# Sequence changes in a nanobody against an Alteromonas plasmid stabilization protein

The target was a plasmid stabilization protein from Alteromonas, possibly a single domain of it.

Target sequence: MSNLTSYLLSKDAENDIREVVRYTLKNWGEKQVKLYRSALRNQFDKIGTNEVVCKYYSKTLPSVKFTIVKEHFIFYISPPNEKPIIIAVLHKSRDMVRHLSSRSKGTLY

Starting nanobody, numbered sequentially along the chain: QVQLQESGGGLVQAGGSLRLSCAASGSVSSDDLWTWYRQAPGKQREWVATMLSANLTVYASSVEGRFTLSRDNAKNTVYLQMNSLKPEDTAVYYCNLSKNSSGYWGQGTQVTVSS

Structure prediction before any mutation:
């Protein structure tokens, strides 16, 4: 991603996106990959221009926001006066949401 | 308010290691975000890593696997352990502490990696 975007991706987020692309290609083909990448990019751009209605993830990680596109949560942080950083792109499965909550509780121990 | 003091920069040969420190004087809460940025001459400031909690840190792809951010809660200090350094890691490294809508910056520490 170039430094000219309105947002940044962490390495983990880049890996998440590659996994989404690989899974989509395998199951639905190239046309769906293009549509899904476009949807993700559009939502990332909206995060970068502060045009999303976001929700906060957890009291233990109060700076973490999320929004949704298709079947995925996009998690990000917005440091003041700096570009937002996309930190994860995770499938909406109940197990994945529960896993994130458990990880937050574990960091408090 | 909060003052940040960076240390640990210097000259190192490629493949070497350095550990940067950023100590906060003043009140720091668990909600605050600790971030390292770097800026090479003539380039825009580049995000390096952010600690969201004691156990959750995110990294830029250019440094992941080589840099590790850690925290000493007793000293209100974060450390950036930089291994396998490359000449392209040469920059002034800045520590930032983000509290709600305000950010605090250190004055920077120079890291120079020679080939």
């Amino acid at each position: 991603m170039s430094n000219l975007t309105s947002y940044l991706l962490s390495k983990d987020a880049e890996n998440d996106i590659r996994e989404v692309v690989r899974y989509t290609l395998k199951n639905w083909g190239e046309k769906q990959v293009k549509l899904y990448r476009s949807a993700l990019r559009n939502q990332f751009d909206k995060i970068g221009t502060n045009e999303v209605v976001c929700k906060y993830y957890s009291k233990t990680l109060p700076s973490v926001k999320f929004t949704i596109v298709k079947e995925h949560f996009i998690f990000y942080i917005s440091p003041p006066n700096e570009k937002p950083i996309i930190i994860a792109v995770l499938h909406k499965s109940r197990d994945m949401v529960r896993h994130l909550s458990s990880r937050s509780k574990g960091t408090l121990y | 308010q909060v003052q940040l003091q960076e240390s640990g920069g210097g000259l190192v040969q490629a493949g070497g290691s350095l550990r940067l420190s950023c100590a906060a004087s003043g009140s720091v809460s668990s909600d605050d975000l600790w971030t390292w940025y770097r800026q090479a001459p003539g380039k825009q400031r580049e995000w390096v890593a952010t600690m969201l909690s004691a156990n959750l840190t995110v990294y830029a792809s250019s440094v992941e696997g080589r840099f590790t951010l850690s925290r000493d809660n007793a000293k209100n200090t974060v450390y950036l352990q930089m291994n396998s350094l490359k000449p392209e890691d040469t920059a002034v490294y800045y520590c930032n502490l983000s509290k709600n809508s305000s950010g605090y910056w250190g004055q920077g520490t120079q890291v120079t990696v020679s080939s």

All the structures and binding outcomes that follow came from computational prediction, and none was measured.

## 1. Thr57 to Ile

We begin in the nanobody's CDR2, where changing Thr57 to Ile was predicted to be harmless. Threonine had made no steady contact with the target, and isoleucine only grazed the target's Lys105. The more hydrophobic side chain apparently found little to cover, so the starting design remained the parent sequence.

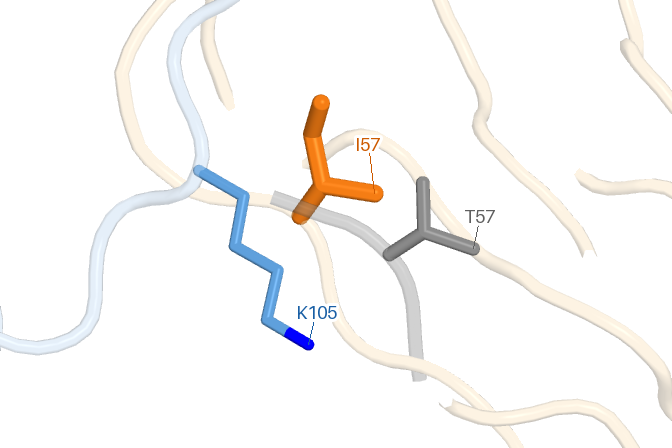
Thr57 to Ile near the target's Lys105, with the old side chain in gray, the new one in orange and target residues in blue. Here and below, any dashes link polar atoms that lie close in one sampled model; the discussion ignores those that don't recur across predictions.

## 2. Asn55 to Asp

With Asn55 to Asp, also in CDR2, the mutant ranked about level with the parent sequence. Asparagine had brushed the target's Gly106 and Thr107. Aspartate instead formed a hydrogen bond involving backbone with the target's Ser104, as did the nanobody's Thr57. Such bonds may gain little because they replace bonds to water, and the change was not kept.

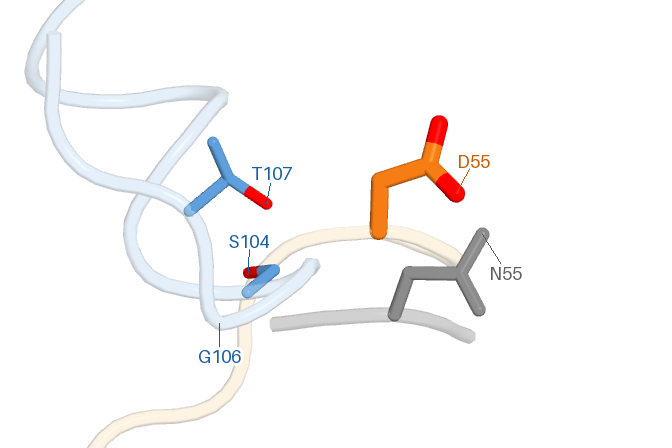
Asn55 to Asp, shown with the target's Ser104, Gly106 and Thr107.

## 3. Ser101 to Pro

Over in CDR3, Ser101 to Pro made the modelled interaction much stronger. The contacts did not explain why, since both residues only skimmed the target's Pro80. Proline restricts the backbone, so one possibility is that it held the loop in a shape suited to the complex. This mutant became the parent sequence.

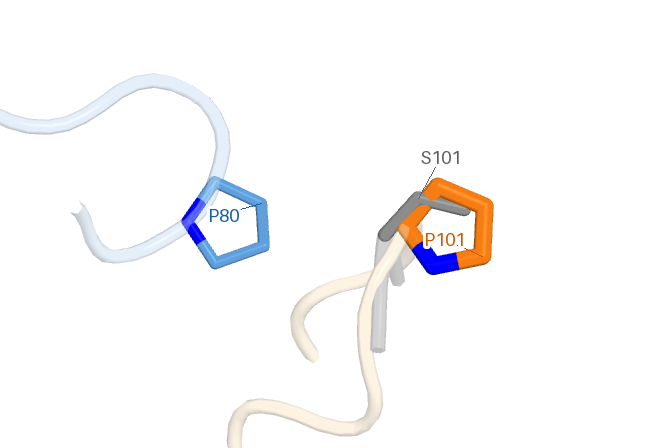
Ser101 to Pro beside the target's Pro80.

## 4. Val58 to Met

Back in CDR2, Val58 to Met was predicted to be harmful. Valine had rested against Ile87, on a strand of the target, and methionine did the same. With the partner unchanged, we can only infer that the longer, more flexible side chain fitted this hydrophobic spot less well. Valine stayed.

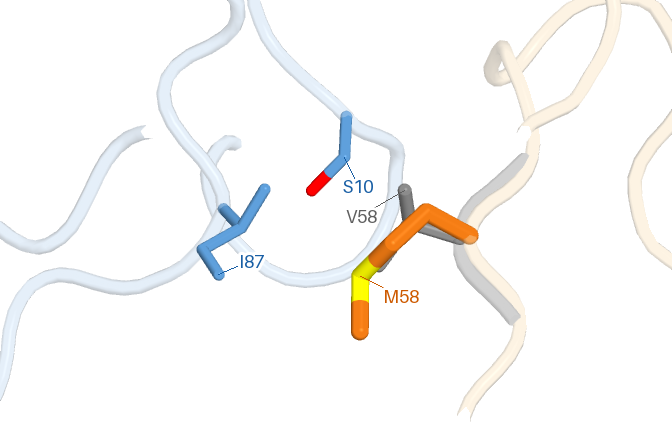
Val58 to Met, with the target's Ser10 and Ile87.

## 5. Gly103 to Ser

The mutant carrying Gly103 to Ser in CDR3 ranked far worse than the parent sequence. Glycine had made only glancing contact with the target's Pro80, yet with serine there, no reliable placement of the nanobody emerged. Glycine can adopt backbone angles that other residues disfavor, and this loop may have needed that freedom. The change was dropped.

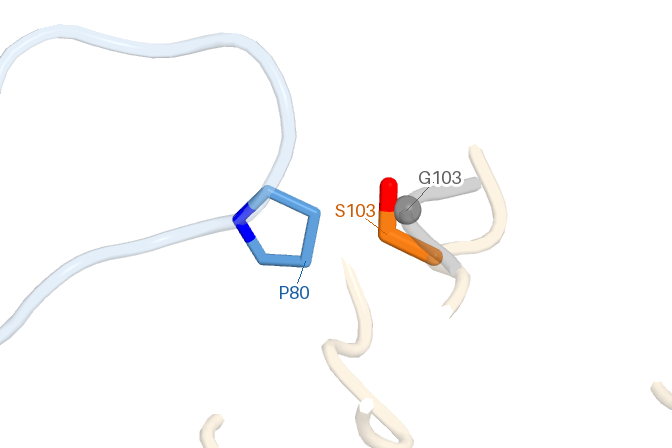
Gly103 to Ser near the target's Pro80.

## 6. Asn100 to Asp

Changing Asn100 to Asp, in the same loop, was predicted to be very harmful. Asparagine had lain at the fringe of the target's Pro80, and the mutant had no dependable bound structure from which to read contacts. These residues are nearly the same size, so the new negative charge or the loss of the amide's hydrogen bond donor may have unsettled the loop. Asparagine was retained.

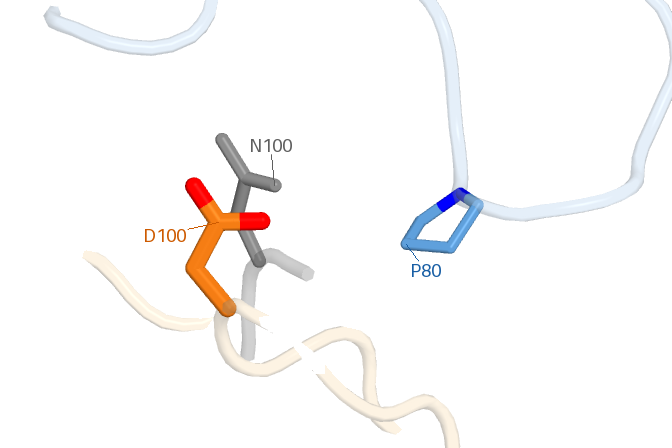
Asn100 to Asp near the target's Pro80, with the mutant laid onto the pose of the parent sequence.

## 7. Val58 to Leu

With Val58 to Leu in CDR2, the modelled interaction got weaker. Leucine still sat against the target's Ile87, just as valine and methionine had. Notice that both replacements were hydrophobic, but both were longer than valine and lacked its branch next to the backbone. That suggests a preference for a compact shape here, and the parent sequence kept Val58.

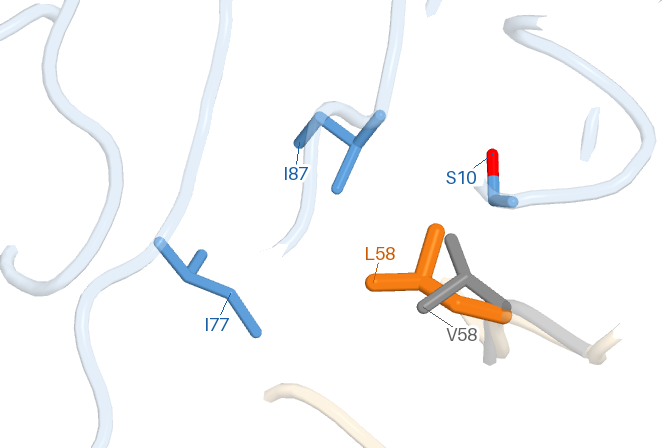
Val58 to Leu among the target's Ser10, Ile77 and Ile87.

## 8. Leu56 to Tyr

The next mutant, Leu56 to Tyr in CDR2, was predicted to bind better. Leucine had packed against the target's Leu61 and Ser104. Tyrosine preserved those contacts and also reached Arg103, in a target helix. An aromatic ring offers a broad face to both a leucine and the long side chain of an arginine, which plausibly accounted for the gain. Tyr56 joined Pro101 in the parent sequence.

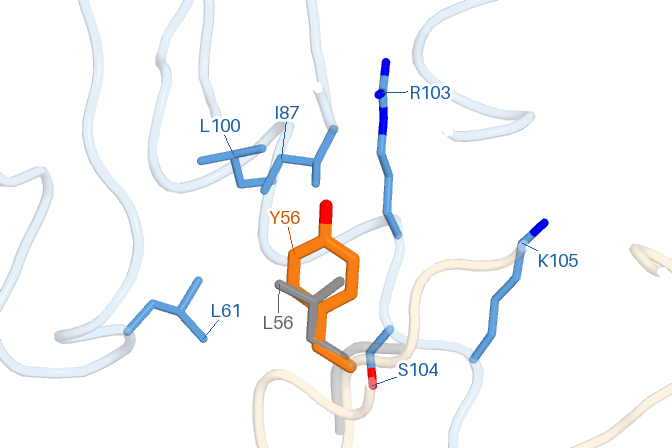
Leu56 to Tyr, surrounded by the target's Leu61, Ile87, Leu100, Arg103, Ser104 and Lys105.

## 9. Ser102 to Thr

Ser102 to Thr, in CDR3, left the ranking essentially unchanged. Serine and threonine each made only marginal contact with the target's Pro80. Unlike the changes tried at the nanobody's positions 100 and 103, this added methyl group seemed easy for the loop to accommodate. It was not carried forward.

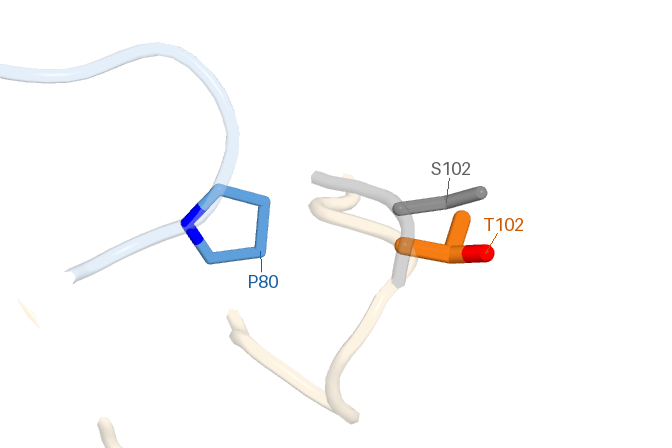
Ser102 to Thr alongside the target's Pro80.

## 10. Tyr59 to Phe

At the end of CDR2, Tyr59 to Phe was predicted to be harmless. Tyrosine had formed a hydrogen bond from its backbone to the backbone of the target's Lys11, and phenylalanine kept it. The hydroxyl group played no part in that bond, which probably explains why removing it mattered so little. The parent sequence stood.

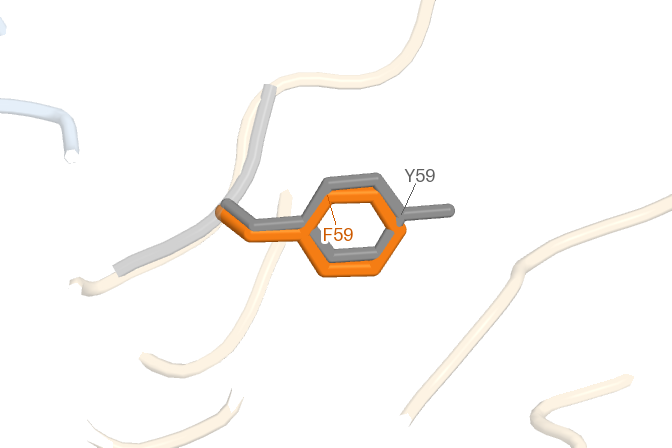
Tyr59 to Phe, with no target residue close enough to be drawn.

## 11. Tyr59 to Gln

Tyr59 to Gln removed the ring altogether, and this mutant also ranked about the same as the parent sequence. The main-chain bond to the target's Lys11 survived again. In the nanobody's framework, Gln44 gained packing and a hydrogen bond with the target's Asn3, while Ser61 lost its contact with Lys11. Position 59 thus appeared to contribute mainly through its backbone, and tyrosine was left in place.

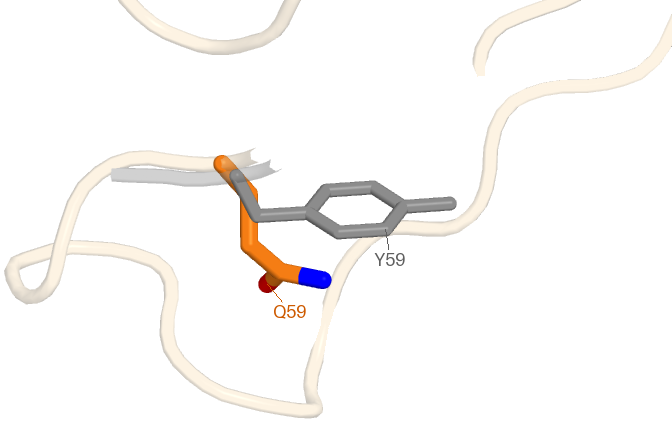
Tyr59 to Gln, where no target residue lies near enough to be shown.

## 12. Tyr56 to Asp

When Tyr56 in CDR2 was changed to Asp, the mutant was predicted to bind much worse. Tyrosine had lain against the target's Leu61, Arg103 and Ser104, whereas aspartate left the position of the whole nanobody uncertain. You might have expected an acid to pair with that arginine. But leucine and tyrosine both did better here, suggesting that the site needed bulk and nonpolar surface. Tyr56 stayed.

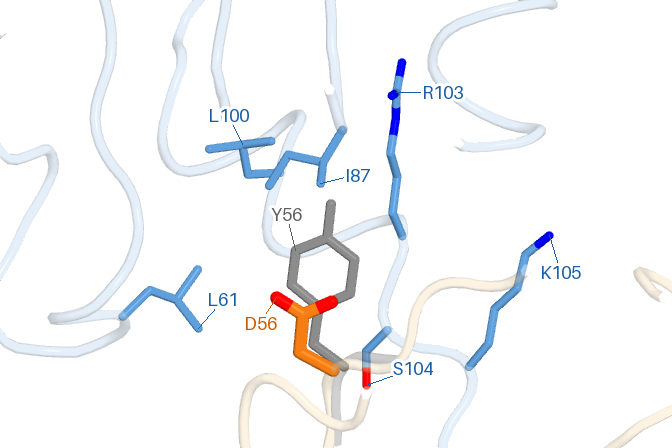
Tyr56 to Asp, laid onto the pose of the parent sequence, with the target's Leu61, Ile87, Leu100, Arg103, Ser104 and Lys105.

## 13. Ser53 to Asp

Ser53 to Asp, also in CDR2, made no real difference to the modelled interaction. Serine had just reached the target's Leu61, and aspartate pressed more fully against it. A carboxylate is a poor partner for leucine, so the closer contact may have been worth little. The change was set aside.

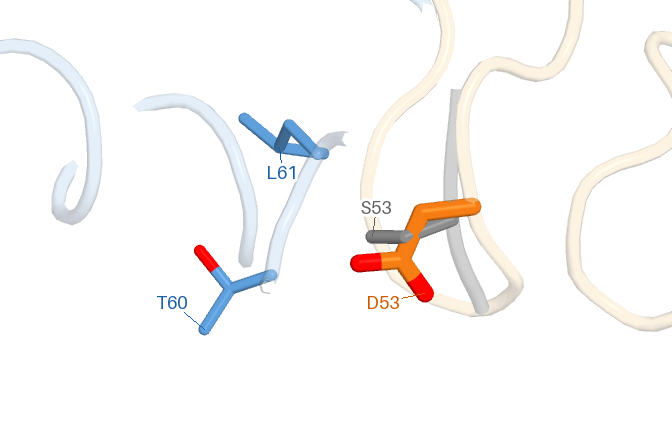
Ser53 to Asp next to the target's Thr60 and Leu61.

## 14. Ser98 to Asp

In CDR3, the change of Ser98 to Asp was predicted to be neutral. Both residues packed against the target's Pro80, and in the mutant the nanobody's Asn55 also met the target's Lys105. Position 98 seemed to accept either small polar side chain, so the trouble with aspartate at position 100 did not extend to the whole loop. Serine was kept.

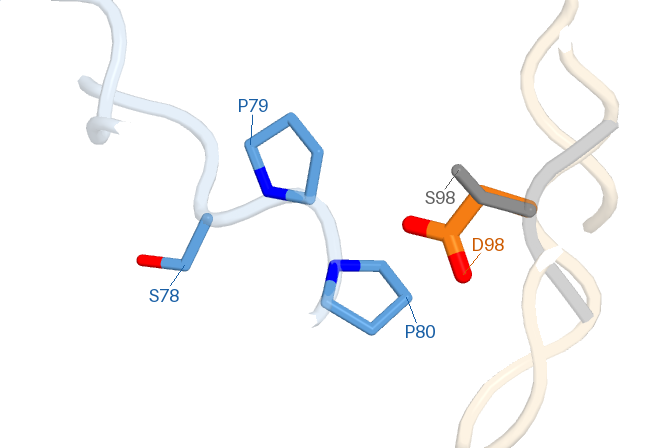
Ser98 to Asp, with the target's Ser78, Pro79 and Pro80.

## 15. Leu52 to Ile

Leu52 to Ile, which shifted a branch point within a CDR2 side chain, was predicted to be helpful. Leucine had contacted the target's Ile77, and isoleucine contacted both Ile77 and Ile87. Around it, the nanobody's Leu33 gained packing with Ile77, and its Tyr56 with Ile87. The new shape seems to have let several side chains settle more closely onto the target's hydrophobic strands. This mutant became the parent sequence.

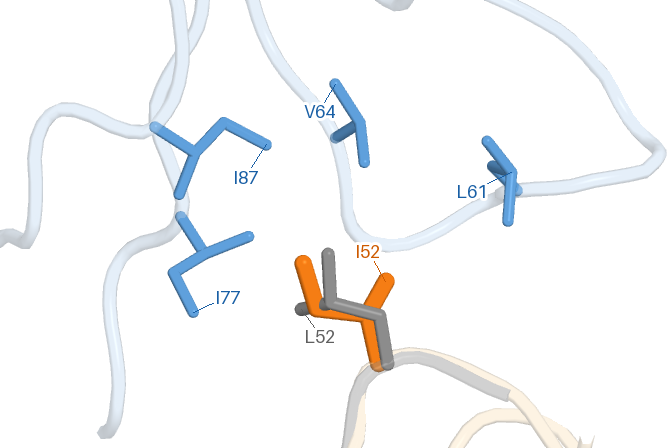
Leu52 to Ile among the target's Leu61, Val64, Ile77 and Ile87.

## 16. Ser53 to Ile

One residue along in CDR2, Ser53 to Ile ranked worse. Serine had scarcely met the target's Leu61, while isoleucine packed against both Leu61 and Leu108. Those look like suitable partners, so the contacts did not explain the loss. Since serine and aspartate were both tolerated, a bulky, branched residue may have strained the loop. The change was discarded.

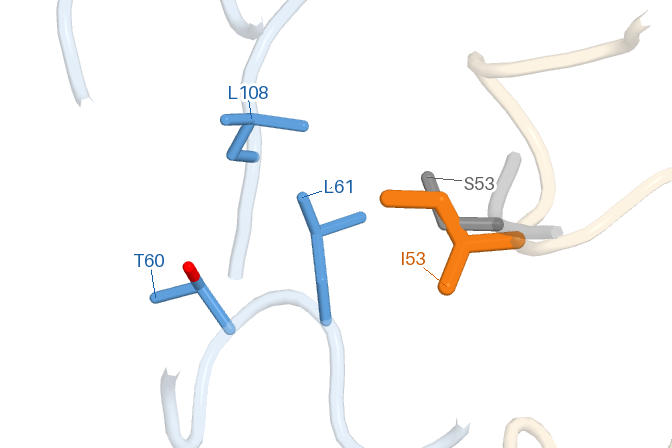
Ser53 to Ile, with the target's Thr60, Leu61 and Leu108.

## The overall best design

The best design carried Leu52 to Ile, Leu56 to Tyr and Ser101 to Pro. It ranked far better than the starting nanobody, and its interface was predicted with confidence.

Final sequence: QVQLQESGGGLVQAGGSLRLSCAASGSVSSDDLWTWYRQAPGKQREWVATMISANYTVYASSVEGRFTLSRDNAKNTVYLQMNSLKPEDTAVYYCNLSKNPSGYWGQGTQVTVSS

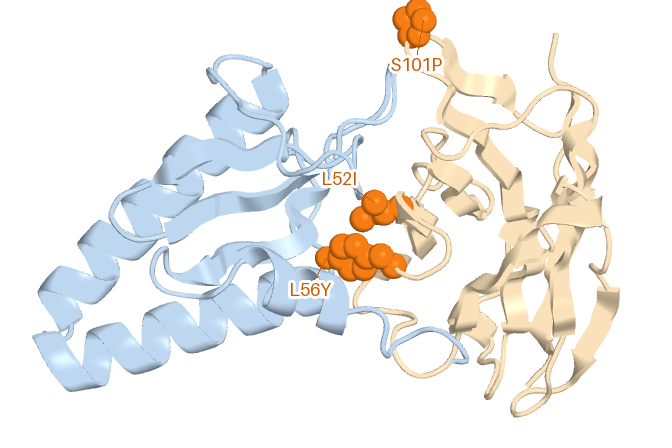
The whole final complex, with the target in pale blue, the nanobody in pale orange and the side chains that differ from the start as orange spheres.

## What this target wants from a binder

So what did the predictions favor? First, they favored well-fitted hydrophobic packing on the target's Ile77 and Ile87. The nanobody covered these with Leu33, Thr50, a branched Ile52, a compact Val58 and an aromatic Tyr56, which also reached the target's Leu61 and Arg103.

Second, they favored a particular CDR3 near the target's Pro79 and Pro80, with Asn100, Pro101 and Gly103 probably setting its shape. The nanobody's positions 98 and 102 accepted the small polar alternatives tried, and position 59 tolerated different side chains while its backbone bonded to the target's Lys11.

Other contacts were present in both the starting and final models, but were never tested. The nanobody's Trp47 lay on the target's Leu8, Ser10 and Ile85, its Asp31 on Pro62, and its Glu64 on Lys11. The target's Glu82 formed a salt bridge with the nanobody's Arg45 and packed against its Tyr37 and Trp105.

Finally, the predictions argued against longer side chains at the nanobody's position 58, isoleucine at 53 and, most strongly, aspartate at 56 or 100 and serine at 103. They favored a close fit on the hydrophobic strands and a suitable loop shape over simply adding contacts at the edge.